The target was the chemotaxis protein methyltransferase CheR, possibly a single domain of it.

Target sequence: MSETTPLRVLLVDDNDLAAELLAEFVGIVGHQVHVAGTATEGLALATEHAPQVAIVDIILPDMDGYQLAKRLRAQFGANLLILALSGLPRNADHADDAVFDGWLEKPVDLAALESRLQQAAAERAS

Starting minibinder: SMFGLAAPDSPADIERALEEIRDMFEARLDELERKGEGPREQAQIREALAYVRGFLRPVRRAIAAQ

Backbone model:
Amino acid sequence: MSETTPLRVLLVDDNDLAAELLAEFVGIVGHQVHVAGTATEGLALATEHAPQVAIVDIILPDMDGYQLAKRLRAQFGANLLILALSGLPRNADHADDAVFDGWLEKPVDLAALESRLQQAAAERAS
Amino acid sequence: SMFGLAAPDSPADIERALEEIRDMFEARLDELERKGEGPREQAQIREALAYVRGFLRPVRRAIAAQ
């Protein structure tokens, strides 16, 4: 079996153009994706679709991405992989840094993202 | 799907769609830069272009492997 196990992916990013392209890529590599432009919409989609991976922009129009990630972690526990999406390098001194399982610096390296999702899918299949 | 890339298309069809999207974003960015307008929109387009260009690399590799 060479096919990846599909993941349910939530992408929260207020850059509509970039988010749609990233979502198209994630879909083409075999995963189901839902896109939110705000943290509030992202939380609603997470409740509705129970994502296995959340890719969360740090800067959002309605909420700090760290706070969004904290709420997602509280709701889904260790079963949700939470990846930060940021134009800035990871700040290990931030009080809530540990909520993120990984850090994707913008613009996201698509090959690295594909590999990370494949790894997550493989971990869940075992 | 805003860009129509999720359909089960060949790598060549995906490449053509990505090239059209790239050309559209480059033209819009040129217009904004020339007018000195929309710094937020310019930044958003530059990020989207990075994804288009990053997407083209593996697609072209897939075409070459056929």

All structures and binding effects described here were predicted by computation, not measured in a laboratory.

The first step, F3Y, increased predicted affinity. In the binder's N-terminal loop, Phe3 had rested on target Glu20 and Leu21. Tyr3 kept that packing, added a hydrogen bond to the backbone of target Leu17, and engaged target Glu24 through packing and a backbone hydrogen bond. The hydroxyl probably helped by anchoring an already well-placed ring. This design became the template, the best so far and the basis for further substitutions.

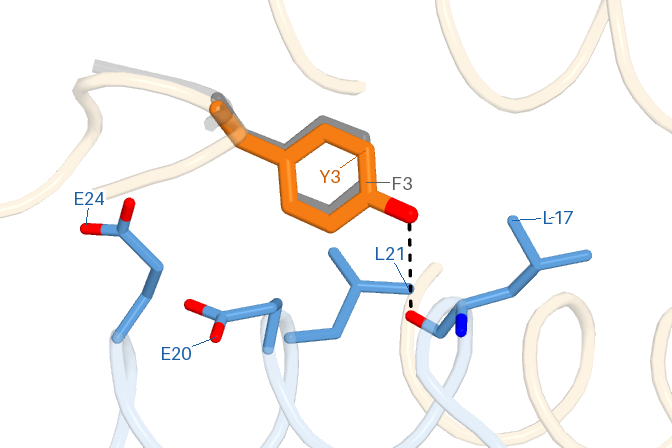
F3Y beside target Leu17, Glu20, Leu21 and Glu24, with the old side chain gray, the new one orange and target residues blue. In every panel, a dashed line is a polar contact in that particular model; a bond that most other predictions lack is treated as absent in the text.

M2R/L5M/F55M was predicted to destabilize the complex. Arg2 formed a salt bridge with target Asp16, but binder residues 3 to 5 lost their backbone hydrogen bonds to target Glu24. In the second helix, Phe55 had covered target Glu24, Phe25 and Ile28, whereas Met55 reached only Phe25. Either loss could have outweighed the new charge pair.

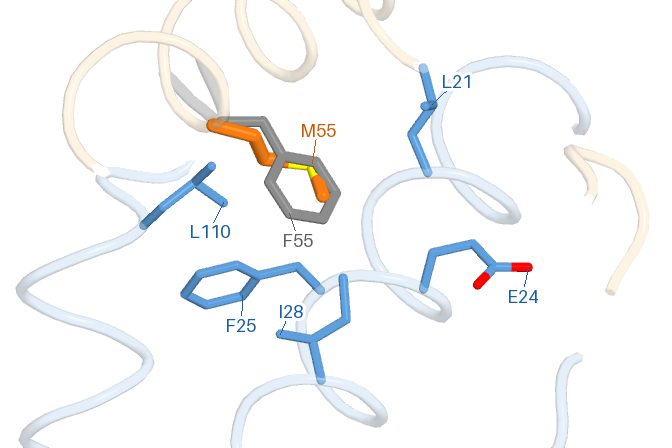
F55M with target Leu21, Glu24, Phe25, Ile28 and Leu110.

With L5P, predicted affinity fell sharply, and no reliable binding arrangement emerged. Leu5 had lain against target Glu24 and hydrogen-bonded to it through the backbone. Proline lacks an amide hydrogen and restricts the chain, so it may have distorted the loop.

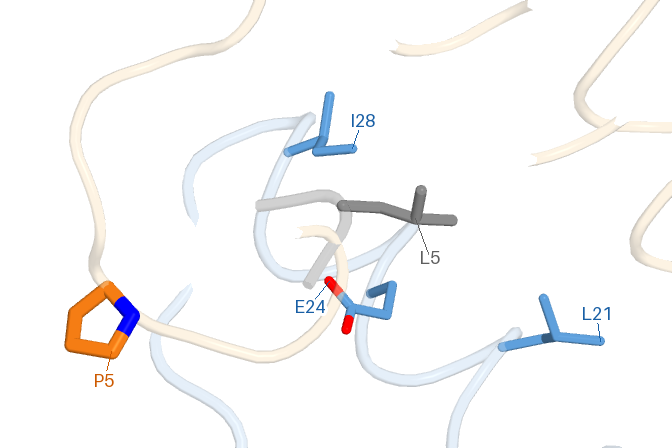
L5P laid onto the template's pose, near target Leu21, Glu24 and Ile28.

A6I/E47Q/Y51W was predicted to destabilize the complex severely, leaving the binder's placement uncertain. Ala6 had made a backbone hydrogen bond to target Glu24, Glu47 a salt bridge with target Lys106, and Tyr51 had fitted among target Ala18, Leu21, Pro107 and Val108. Glutamine removed the charge and tryptophan added bulk, but the effects of the three substitutions could not be separated.

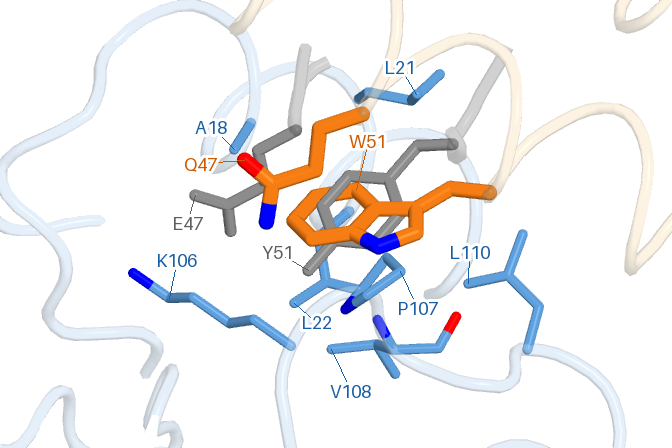
Y51W and E47Q among target Ala18, Leu21, Leu22, Lys106, Pro107, Val108 and Leu110.

The next step, L5R, lowered predicted affinity. Although arginine might have paired with target Glu24, it found no lasting partner and gave up both of the leucine's interactions there. The loop's hydrogen bonds also rearranged, with Tyr3 bonding through its backbone to target Glu20 instead of Glu24.

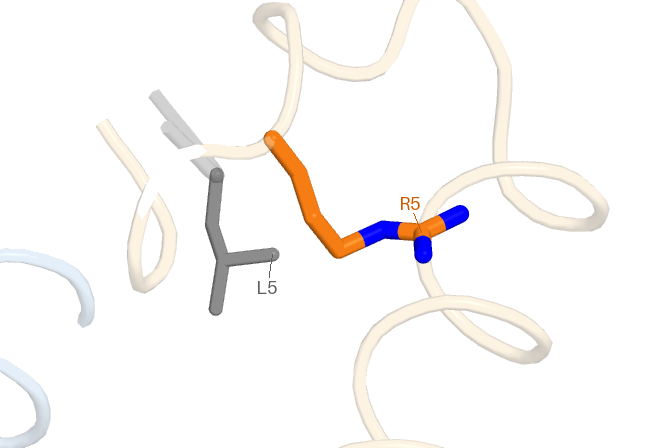
L5R, with the template binder laid onto the new pose and no target residue close enough to draw.

A large drop in predicted affinity followed L5E, for which no pose could be modelled with confidence. It put a carboxylate where Leu5 had touched target Glu24, making charge repulsion a plausible cause.

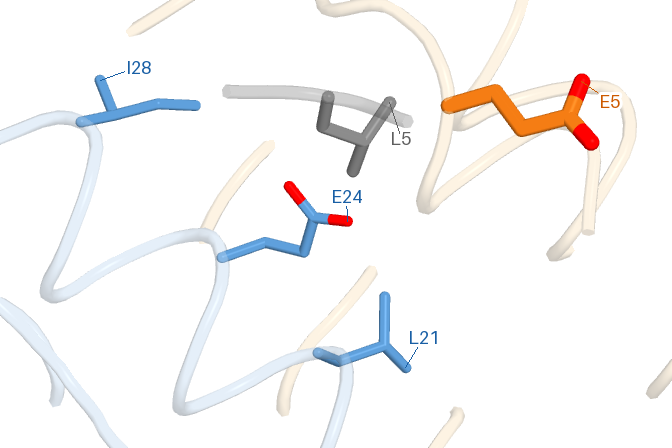
L5E laid onto the template's pose, near target Leu21, Glu24 and Ile28.

A6L/I14R/E20D decreased predicted affinity. Leu6 leaned on target Glu24 but lacked the alanine's backbone hydrogen bond, and Tyr3 lost its hold on that glutamate too. In the first helix, Arg14 gained packing against target Ile28, while binder position 20 stayed clear of the target. A loosened loop may explain the result, though no single substitution could be blamed.

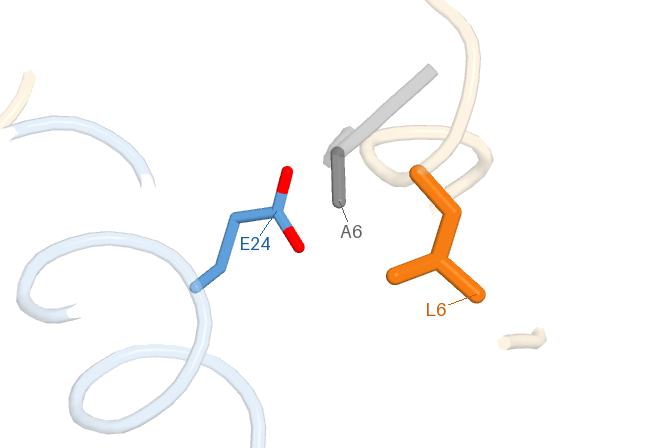
A6L beside target Glu24, with the template binder laid onto the new pose.

F25K/E47D/G54K was predicted to be strongly destabilizing and yielded no dependable pose. Lysines replaced binder Phe25, which had packed against target Leu17, and Gly54, which had grazed target Leu110, bringing charge to two nonpolar spots. The shorter Asp47 may also have struggled to reach Glu47's partners, target Asn15 and Lys106.

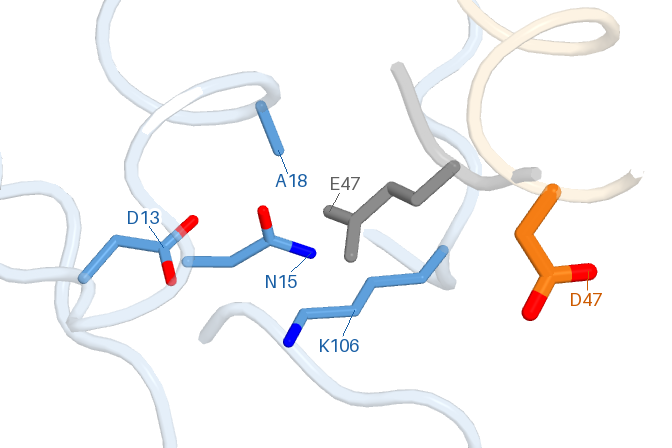
E47D with target Asp13, Asn15, Ala18 and Lys106.

P58F was predicted to stabilize the complex. Pro58 had made no consistent target contact, whereas Phe58 reached target Phe25, Val29 and Glu114. Tyr51 lost its hydrogen bond to the backbone of target Val108, but covering more nonpolar surface apparently compensated, and removing a proline may have steadied the second helix. This became the template.

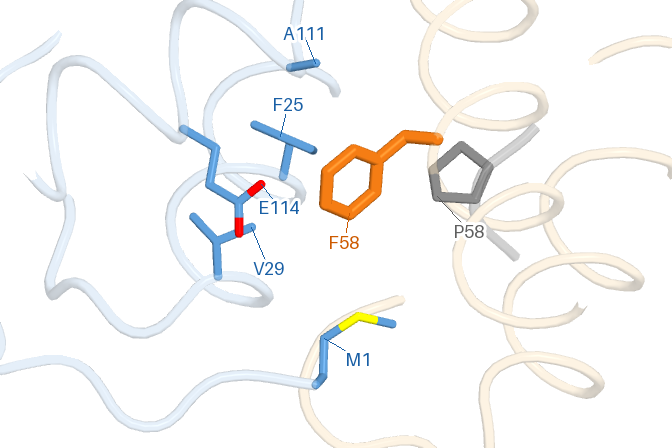
P58F with target Met1, Phe25, Val29, Ala111 and Glu114.

On its own, A6L left predicted affinity essentially unchanged. Leu6 preserved the backbone hydrogen bond to target Glu24 and added packing against target Gly27 and Ile28. The extra contact brought no clear benefit, and the template stayed as it was.

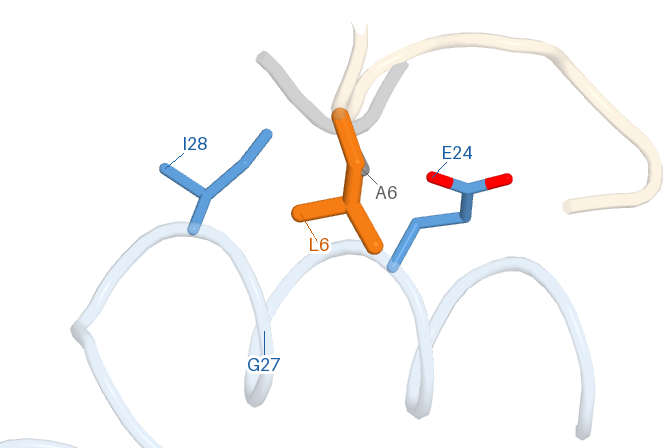
A6L beside target Glu24, Gly27 and Ile28.

L5G also made little difference to predicted affinity. Gly5 let go of target Glu24, and binder residues 1 to 3 shed some contacts, while Tyr51 gained one with target Leu22. The leucine thus seemed dispensable in this template, suggesting that proline and the charged residues had introduced problems beyond its loss.

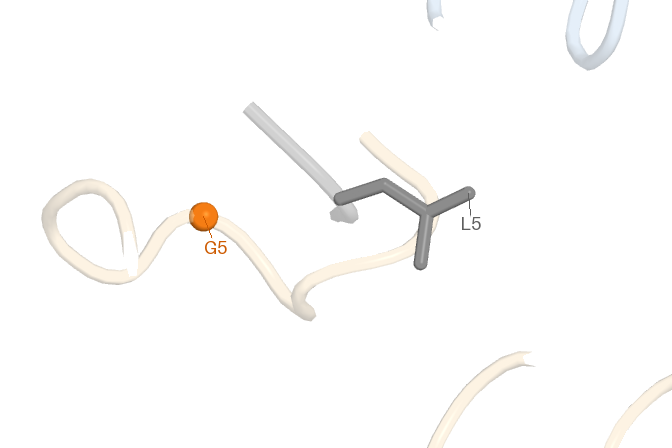
L5G, with the template binder laid onto the new pose and no target residue close enough to draw.

Predicted affinity held about level with G4F/L5M/F58M. Phe4 traded the glycine's backbone hydrogen bond to target Glu24 for packing on target Glu24 and Ile28, and Met5 disengaged. Met58 still touched target Phe25 but exchanged Val29 and Glu114 for Leu110 and Ala111, while Tyr51 regained its hydrogen bond to target Val108. Gains and losses may have cancelled.

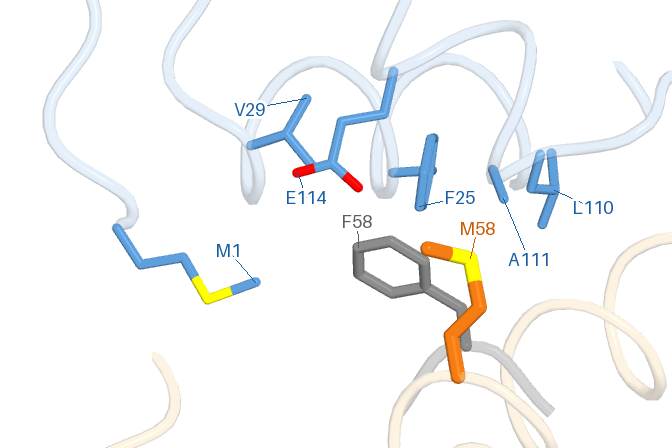
F58M with target Met1, Phe25, Val29, Leu110, Ala111 and Glu114.

A62R was predicted neither to stabilize nor to destabilize the complex appreciably. Near the end of the second helix, Ala62 had only brushed target Met1, and Arg62 formed a salt bridge with target Glu114. Such peripheral pairs often contribute little because water competes for both charges.

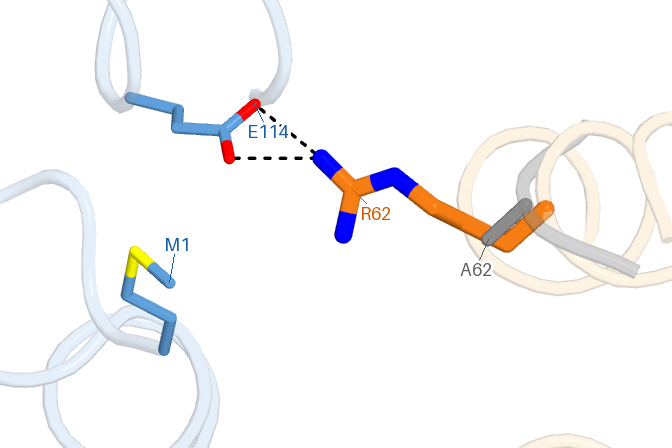
A62R near target Met1 and Glu114.

I14Q had no clear effect on predicted affinity. In this template Ile14 packed against target Ile28, which Gln14 scarcely reached, and Phe58 lost contact with target Glu114. Neither contact appeared essential.

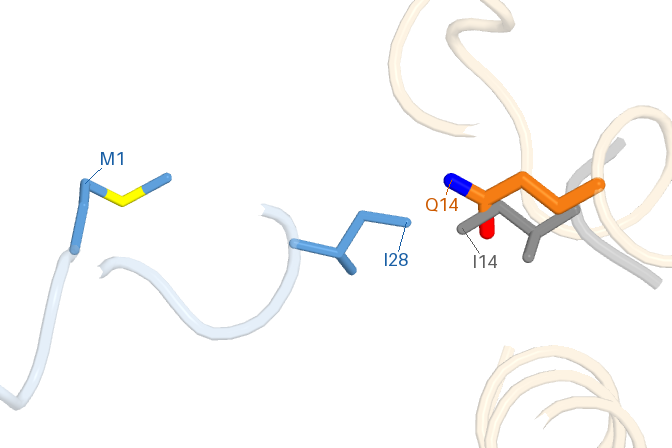
I14Q near target Met1 and Ile28.

Y3H/L5N/A48L reduced predicted affinity. His3 kept none of the tyrosine's contacts with target Leu17, Glu20, Leu21 and Glu24. Asn5 also detached, and binder residues 1, 2 and 4 lost interactions. In the second helix, Leu48 extended the alanine's packing from target Leu17 to Leu21, but the loop's release probably mattered more.

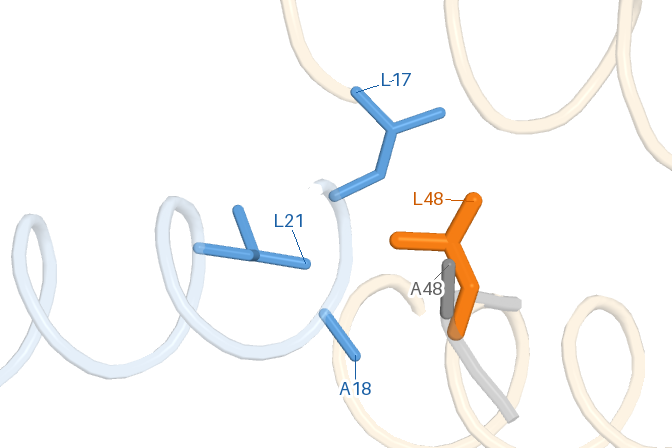
A48L with target Leu17, Ala18 and Leu21.

A6L/P8L/R57E raised predicted affinity and became the template. Leu6 again kept its backbone hydrogen bond to target Glu24 and lay against target Gly27 and Ile28. Binder positions 8 and 57 had no persistent target contact before or after. Since A6L alone had been neutral, the gain presumably involved one or both of the other substitutions, but the contacts did not explain how.

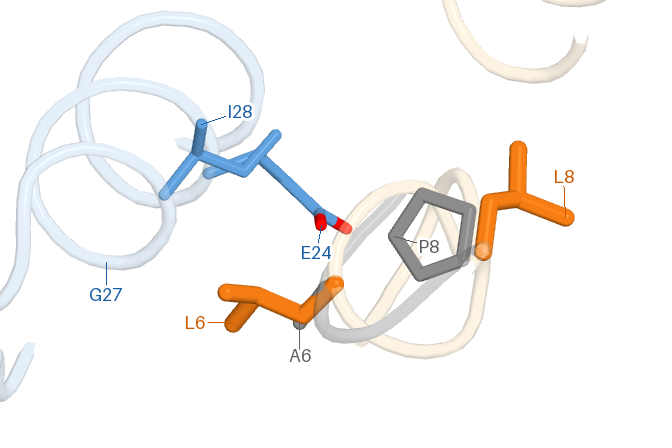
A6L and P8L, shown with target Glu24, Gly27 and Ile28.

F25I/Y51W/G54A was predicted to destabilize the complex. Binder Ile25 lost the phenylalanine's contact with target Leu17. Trp51 reached target Leu22, Leu85 and Leu110 but left the tyrosine's partners Leu21 and Pro107, and Ala54 only skimmed target Val108 and Leu110. Glu47 also lost its hydrogen bond to target Asn15, and Phe58 its packing on target Val29. The larger ring may have shifted the helix, although it was never tested alone.

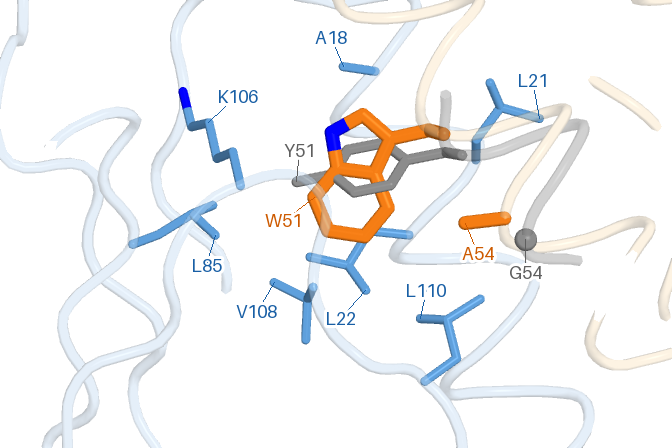
Y51W and G54A among target Ala18, Leu21, Leu22, Leu85, Lys106, Val108 and Leu110.

The best design overall carried F3Y/A6L/P8L/R57E/P58F. Its interface was modelled with confidence, and its predicted affinity was far higher than that of the starting binder.

Final sequence: SMYGLLALDSPADIERALEEIRDMFEARLDELERKGEGPREQAQIREALAYVRGFLEFVRRAIAAQ

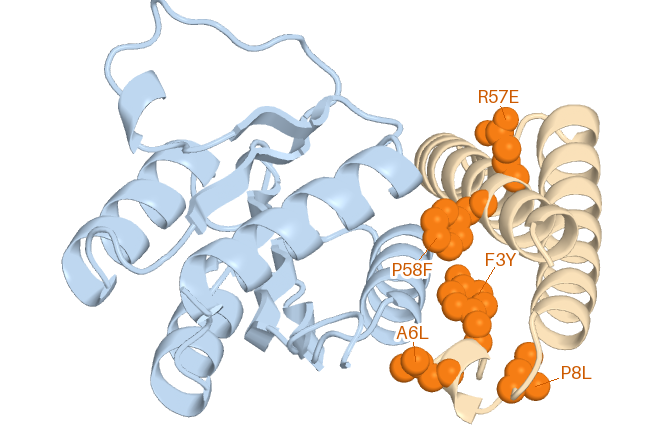
The final complex, with the target pale blue, the binder pale orange and side chains that differ from the start as orange spheres.

The predictions favored a binder that covered the nonpolar surface around target Leu17, Leu21, Phe25 and Ile28 while its N-terminal loop offered backbone hydrogen bonds to target Glu24. The clearest preferences were tyrosine at binder position 3, combining packing with a hydrogen bond, and a large hydrophobic residue at 58, with phenylalanine the best supported. Binder Phe25, Tyr51 and Phe55 supplied further aromatic packing, and Glu47 paired with target Asn15 and Lys106. These four appeared worth keeping, since every variant replacing one lowered predicted affinity, though always alongside other substitutions. Leu6, Leu8 and Glu57 were favored as a group. The predictions argued against proline or charged residues at position 5 and against combinations that detached Tyr3, and they showed no clear reward for a peripheral salt bridge from position 62.